Fitting a nanobody to the helical face of a RelE/StbE toxin

On this bacterial toxin of the RelE/StbE addiction module family, greasy side chains lie among charged and polar ones, across helices and a neighboring strand. A binder has to cover the former while compensating the latter for any water it displaces. Every structure and binding effect described here was computed, and none was measured.

The target: MKYRVDMNKEVRKFLHTHPEVSAKFISALEQIAQNPFDNALDIKKLQGQSHKYRLRIGKYRLLYEIIDEQILIYAYKAQSRGDVYK

The starting nanobody: QVQLVESGGGLVQAGGSLRLSCTASGYISSISIMAWYRQAPGKERELVAAIYLARYTDYADSVKGRFTISRDNTKNTVSLQMDSLKPEDTAVYYCNARGVPRGSLEVLEFWGQGTQVTVSS

In silico complex, binder last:
């Protein structure tokens, strides 16, 4: 473990408005920071983008990137998949 | 069973200060988010300040620069230092905690009973 965690304003707002998943995302970010590539989380690397990943918990997704030169896990987007055909 | 106990509310003159404290007690293995919300009569409960990962903070725009949230890393205790208080800060302030208890797949959310803050002009 050595990575730090940060997130932008959009992700922070999402966590406040989604109490049903917020603590799980925070716990997952700590796990990723400790073991970015050796954990049991539902993570996929985003196609065509370097160092960007998607974490999924239930119907929710958190997009983050690993910034190695800053030893940083940076969460930059959170969303629900519940808008299919809306 | 987890309980949140708030303290530090009261009556204060405009421009004054108060410090709220909240301790989570009971059986919980991990609290990853602690926050303060407030509710004035006739209004919806609103976020005042939150602390994530015991270090990352967020504040409502109306309190930035006047309020400071902090968390004791060795305890599940969160504090809200409230400076330069205004009559519009008058509300019941509630402590909130969210966590994933050890051995659980569910997020648990806990609320305190609330503490009254009254700011007179």
């Amino acid at each position: 473990m050595k990575y730090r965690v940060d997130m932008n304003k959009e992700v922070r707002k999402f966590l406040h408005t989604h109490p049903e998943v917020s603590a799980k995302f925070i716990s997952a970010l700590e796990q990723i920071a400790q073991n970015p590539f050796d954990n049991a989380l539902d993570i996929k690397k985003l196609q065509g983008q370097s160092h960007k990943y998607r974490l999924r918990i239930g119907k929710y997704r958190l997009l983050y990137e690993i910034i190695d030169e800053q030893i940083l896990i940076y969460a930059y987007k959170a969303q629900s998949r519940g808008d299919v055909y809306k | 069973q987890v309980q949140l106990v708030e303290s530090g509310g009261g009556l204060v003159q405009a421009g004054g200060s108060l410090r709220l404290s909240c301790t989570a007690s009971g059986y919980i293995s991990s609290i990853s988010i602690m926050a303060w919300y407030r509710q004035a009569p006739g209004k919806e409960r609103e976020l005042v300040a939150a602390i994530y990962l015991a270090r990352y903070t967020d504040y409502a725009d109306s309190v930035k620069g006047r309020f400071t949230i902090s968390r004791d890393n060795t305890k599940n205790t969160v504090s809200l230092q409230m400076d330069s208080l205004k009559p519009e800060d008058t509300a019941v302030y509630y402590c909130n905690a969210r966590g994933v208890p050890r051995g659980s797949l569910e997020v648990l959310e806990f609320w305190g009973q609330g503490t009254q803050v009254t700011v007179s002009s």

Numbering runs sequentially along each chain. Every substitution was made in the nanobody, and each candidate was built on and compared with the running best, initially the starting design.

The first candidate combined Y52R and Y56R in CDR2. Y52 had hydrogen-bonded to target H16 and rested against H16 and I26, while Y56 had no consistent partner. The pair was predicted to weaken binding. No reliable pose emerged, perhaps because flexible, charged arginines were poor stand-ins for aromatic rings.

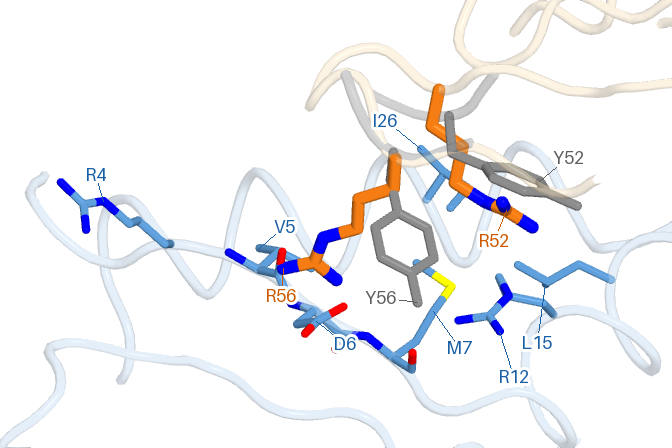
Y52R and Y56R near target D6, R12, L15 and I26, with old side chains gray, new ones orange and target residues blue. Here and below, any dashes link polar atoms that lie close in one sampled model; the description keeps to bonds found in a majority of the models.

Next came I33V in CDR1 and V107R in CDR3. I33 had touched target S22 and I26, and V107 had lain against E20, V21, A23 and K24. Predicted binding weakened, and the placement became uncertain. Either trimming I33 or bringing positive charge toward target K24 could have been responsible.

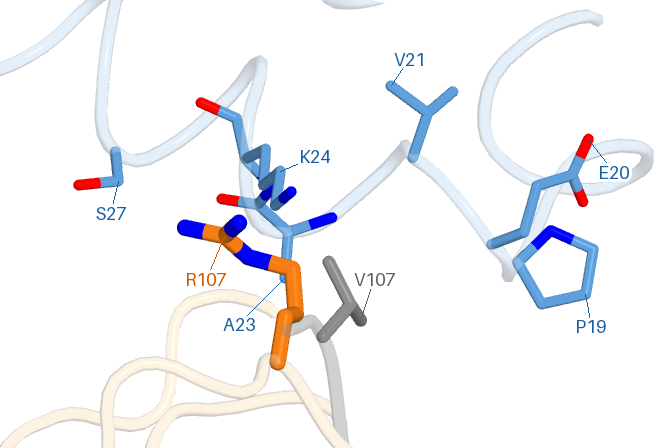
V107R near target E20, V21, A23 and K24.

L53Y enlarged a CDR2 leucine that nestled among target V5, I26 and E30. This was predicted to weaken binding. There was no dependable pose to inspect, but a rigid ring may have been too bulky for that space.

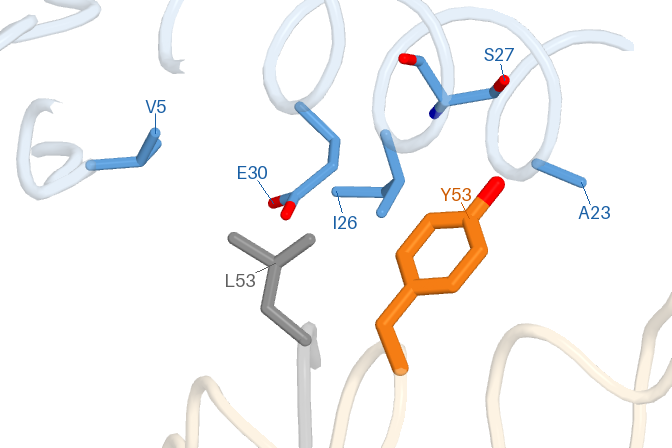
L53Y with target V5, I26 and E30.

E106L removed a CDR3 charge that only grazed target K24. Predicted binding was essentially unchanged, and the substitution was not kept. The leucine found no lasting partner, suggesting a peripheral position.

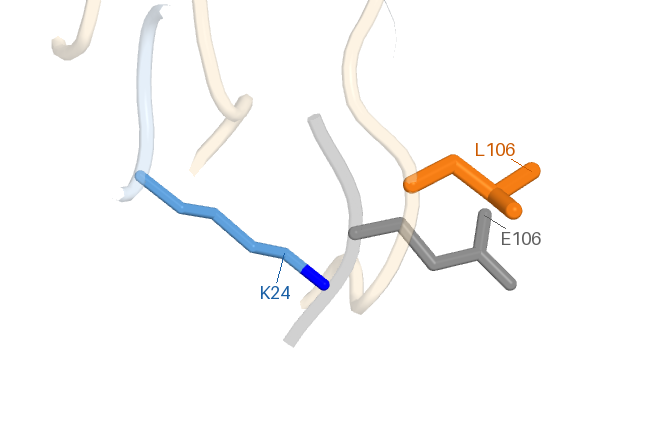
E106L beside target K24.

Y52R was then tried alone, replacing the ring against target H16 and I26. It was predicted to weaken binding. The pose was again unresolved, so this substitution could do harm without Y56R.

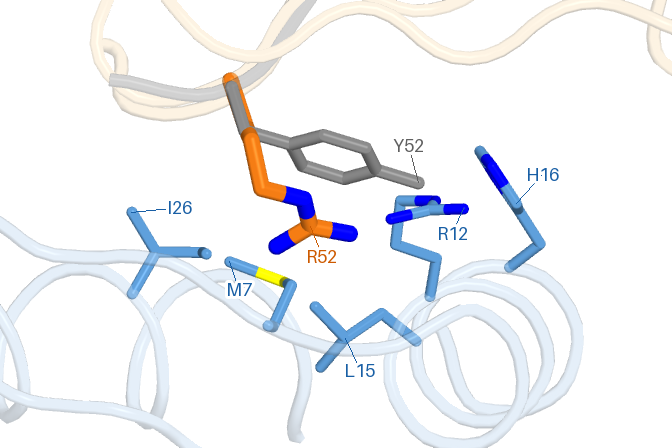
Y52R near target R12, L15, H16 and I26.

E106D shortened the acid at the fringe of target K24. It made no appreciable difference to predicted binding and was set aside. Aspartate brushed K24 just as lightly, so neither acid seemed to contribute much.

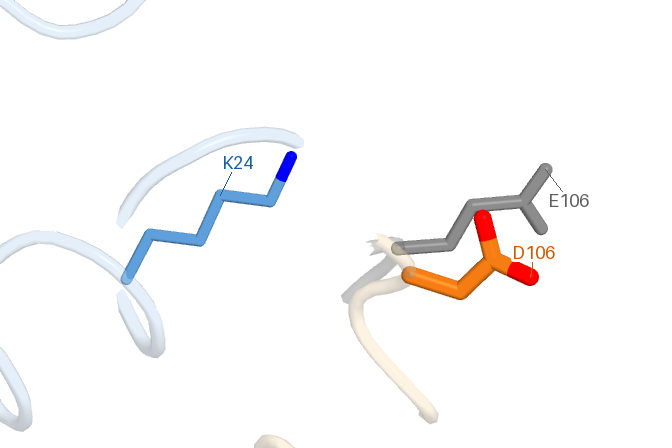
E106D beside target K24.

Y52G removed the side chain that met target H16 and I26 altogether. The prediction was weaker binding. With no credible pose and no added charge to blame, losing the tyrosine itself looked like the problem.

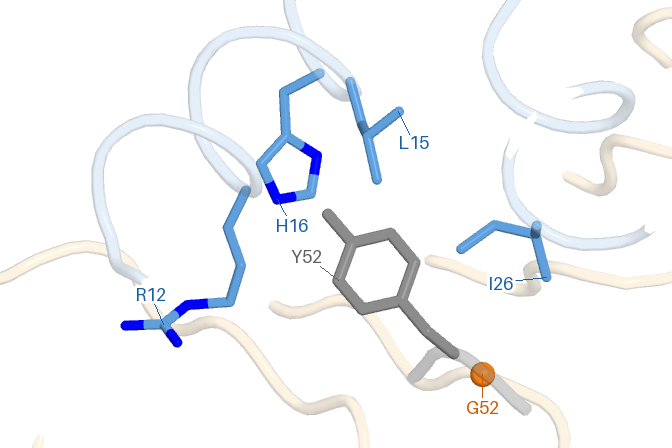
Y52G near target L15, H16 and I26.

Another candidate paired I33L with Y52N, altering the contacts with target S22, I26 and H16. Together they were predicted to weaken binding. No clear pose formed. Asparagine can hydrogen-bond but lacks tyrosine's broad surface, which fit the other results at 52, although I33L may have contributed.

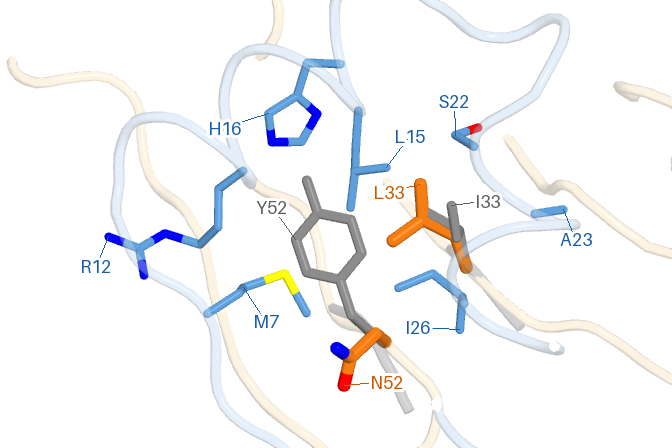
I33L and Y52N near target H16, S22 and I26.

R98S and V100T changed CDR3. R98 had hydrogen-bonded to target S22 and the L15 backbone and leaned on P19, while V100 had touched A23 and K24. The pair was predicted to strengthen binding and became the running best. S98 had no regular partner, but T100 hydrogen-bonded to target S27, and the nanobody shifted. Its R55 gained a salt bridge to target D6, and its D58 settled against H16. Meanwhile, binder I33 left S22, L47 left H16, and L105 lost its backbone bond to K24. Shedding the long arginine may have allowed a better seating, but neither substitution was tested alone.

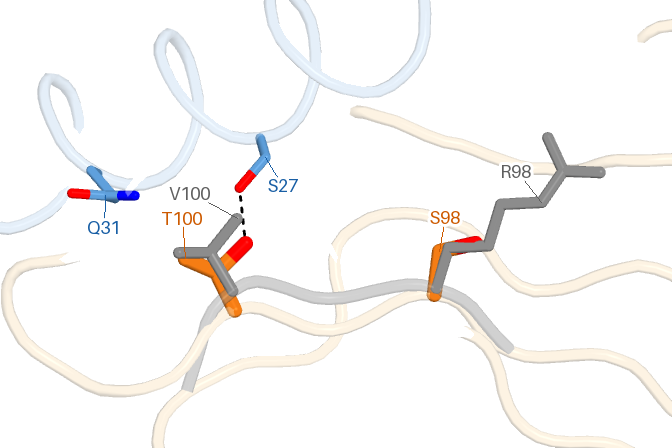
R98S and V100T with target S27 and Q31.

L53I and R55K followed in CDR2. L53 now touched target V5, I26 and L29, and R55 paired with D6. These conservative substitutions were predicted to weaken binding sharply. No trustworthy pose remained. Isoleucine branches closer to the backbone and lysine lacks arginine's flat bonding group, so either could have spoiled the fit.

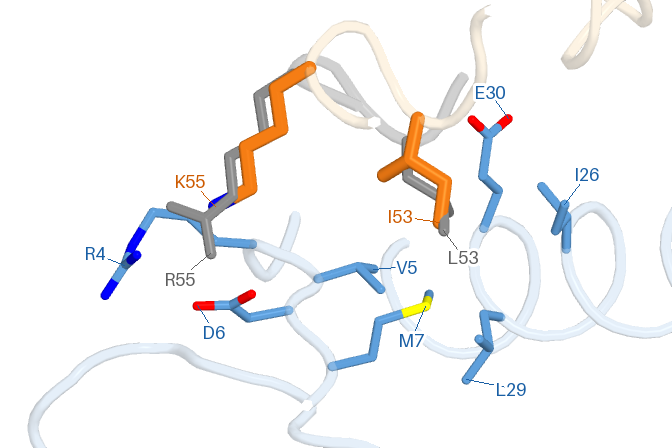
L53I and R55K near target V5, D6, I26 and L29.

L105A cut back a CDR3 leucine lying on target L41 and I57. Predicted binding stayed about level, and the leucine was retained. Alanine made no persistent contact, binder T100 lost its bond to S27, and V107 left A23 and K24. The contacts did not explain why this cost so little.

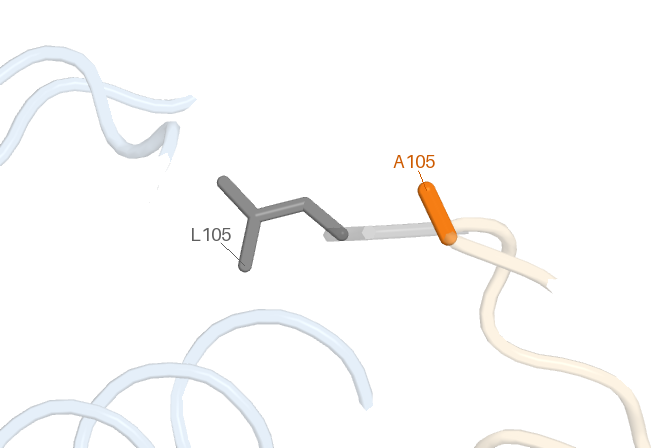
L105A, with no target residue close enough to be drawn.

D58S replaced a CDR2 aspartate that formed a salt bridge with target R12 and both touched and hydrogen-bonded to H16. It was predicted to strengthen binding greatly and became the running best. Serine gave up the salt bridge but kept the H16 interactions. Framework L47 returned to H16, adding a backbone hydrogen bond, and binder I33 regained S22, though R55 lost D6 and Y56 lost a bond to the M7 backbone. A small neutral hydroxyl was probably cheaper to bury than a carboxylate, letting the nanobody close around the histidine.

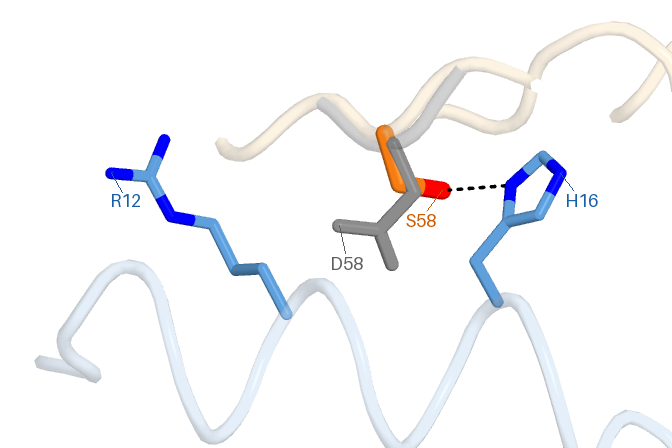
D58S with target R12 and H16.

Y56S and S58R came next. Y56 by now lay across target D6, M7 and R12, hydrogen-bonding to D6 and the V5 backbone, while S58 held H16. The predicted result was much weaker binding. The pose could not be established. Removing the ring and crowding a large positive side chain near target R12 and H16 were both plausible causes.

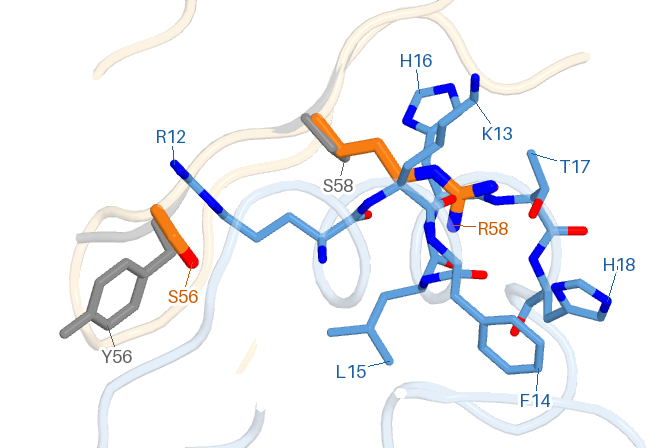
Y56S and S58R near target R12, K13 and H16.

L53I returned, this time with S104T in CDR3. L53 touched target V5, I26 and E30, and the S104 backbone bonded to S27. This combination was predicted to weaken binding. T104 bonded through its backbone to both S27 and Q31, but I53 no longer reached E30. The poorer fit at 53 was a likely, though unisolated, cause.

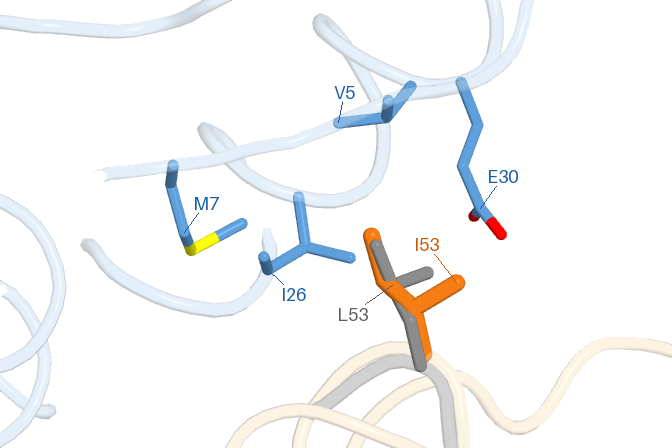
L53I with target V5, I26 and E30.

Y56F removed just the hydroxyl from the ring that covered target D6, M7 and R12 and bonded to D6 and V5. It was predicted to strengthen binding and was carried forward. Phenylalanine kept the packing without the hydrogen bonds, and binder R55 took up a bond to the V5 backbone. The ring apparently supplied what mattered, while the hydroxyl may have competed with R55.

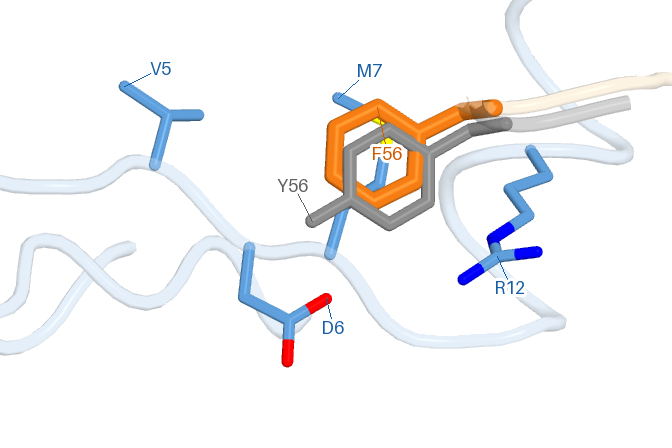
Y56F with target V5, D6, M7 and R12.

P101R and G103R put arginines into CDR3, where P101 had no stable contact and G103 only skimmed target Q31. The pair was predicted to strengthen binding and became the running best. Neither arginine gained a firm partner, although binder L105 picked up contact with target I57. A change in loop shape was possible, but the contacts offered no clear explanation.

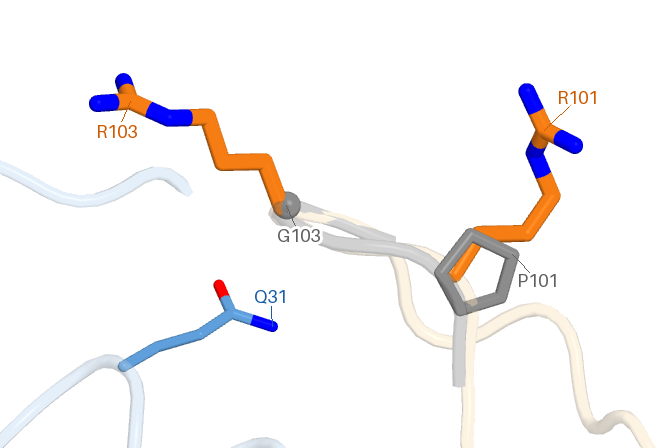
P101R and G103R near target Q31.

The best design overall carried Y56F, D58S, R98S, V100T, P101R and G103R. Its modelled interface was confident, and it was predicted to bind far more strongly than the start.

The final nanobody: QVQLVESGGGLVQAGGSLRLSCTASGYISSISIMAWYRQAPGKERELVAAIYLARFTSYADSVKGRFTISRDNTKNTVSLQMDSLKPEDTAVYYCNASGTRRRSLEVLEFWGQGTQVTVSS

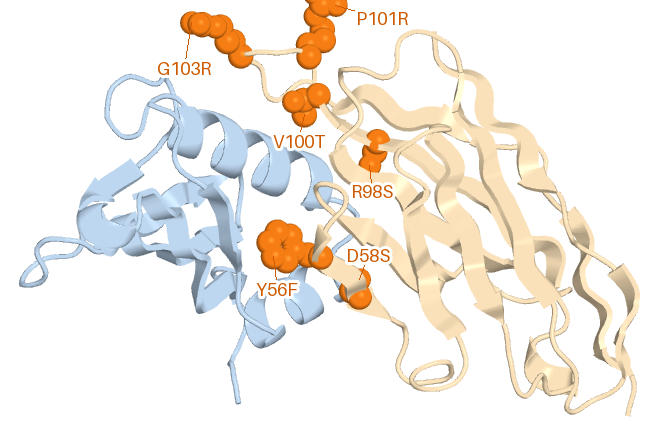
The final complex, with the target pale blue, the nanobody pale orange and the substituted side chains as orange spheres.

For this target, the predictions favored an interface built around its H16 and I26. At H16 they favored a small neutral hydroxyl from binder position 58, supported by the backbones of L47 and A60. Around I26 they favored keeping the binder's I33, Y52 and L53, with an aromatic ring at 52 and leucine's shape at 53. Along the target strand, phenylalanine at 56 covered D6 and M7 as well as nearby R12, while binder R55 bonded to the V5 backbone.

In CDR3, the predictions preferred serine at 98 together with threonine at 100, which bonded to target S27, and arginines at 101 and 103 as a pair. Binder V107 lay against target A23 and K24, whereas the side chains at 105 and 106 seemed to matter little. The predictions argued against replacing Y52 with small or charged residues, putting a ring at 53, or combining a small residue at 56 with arginine at 58. They also cautioned against keeping a polar group merely because it made a bond, since both the acid at 58 and the hydroxyl at 56 were better given up.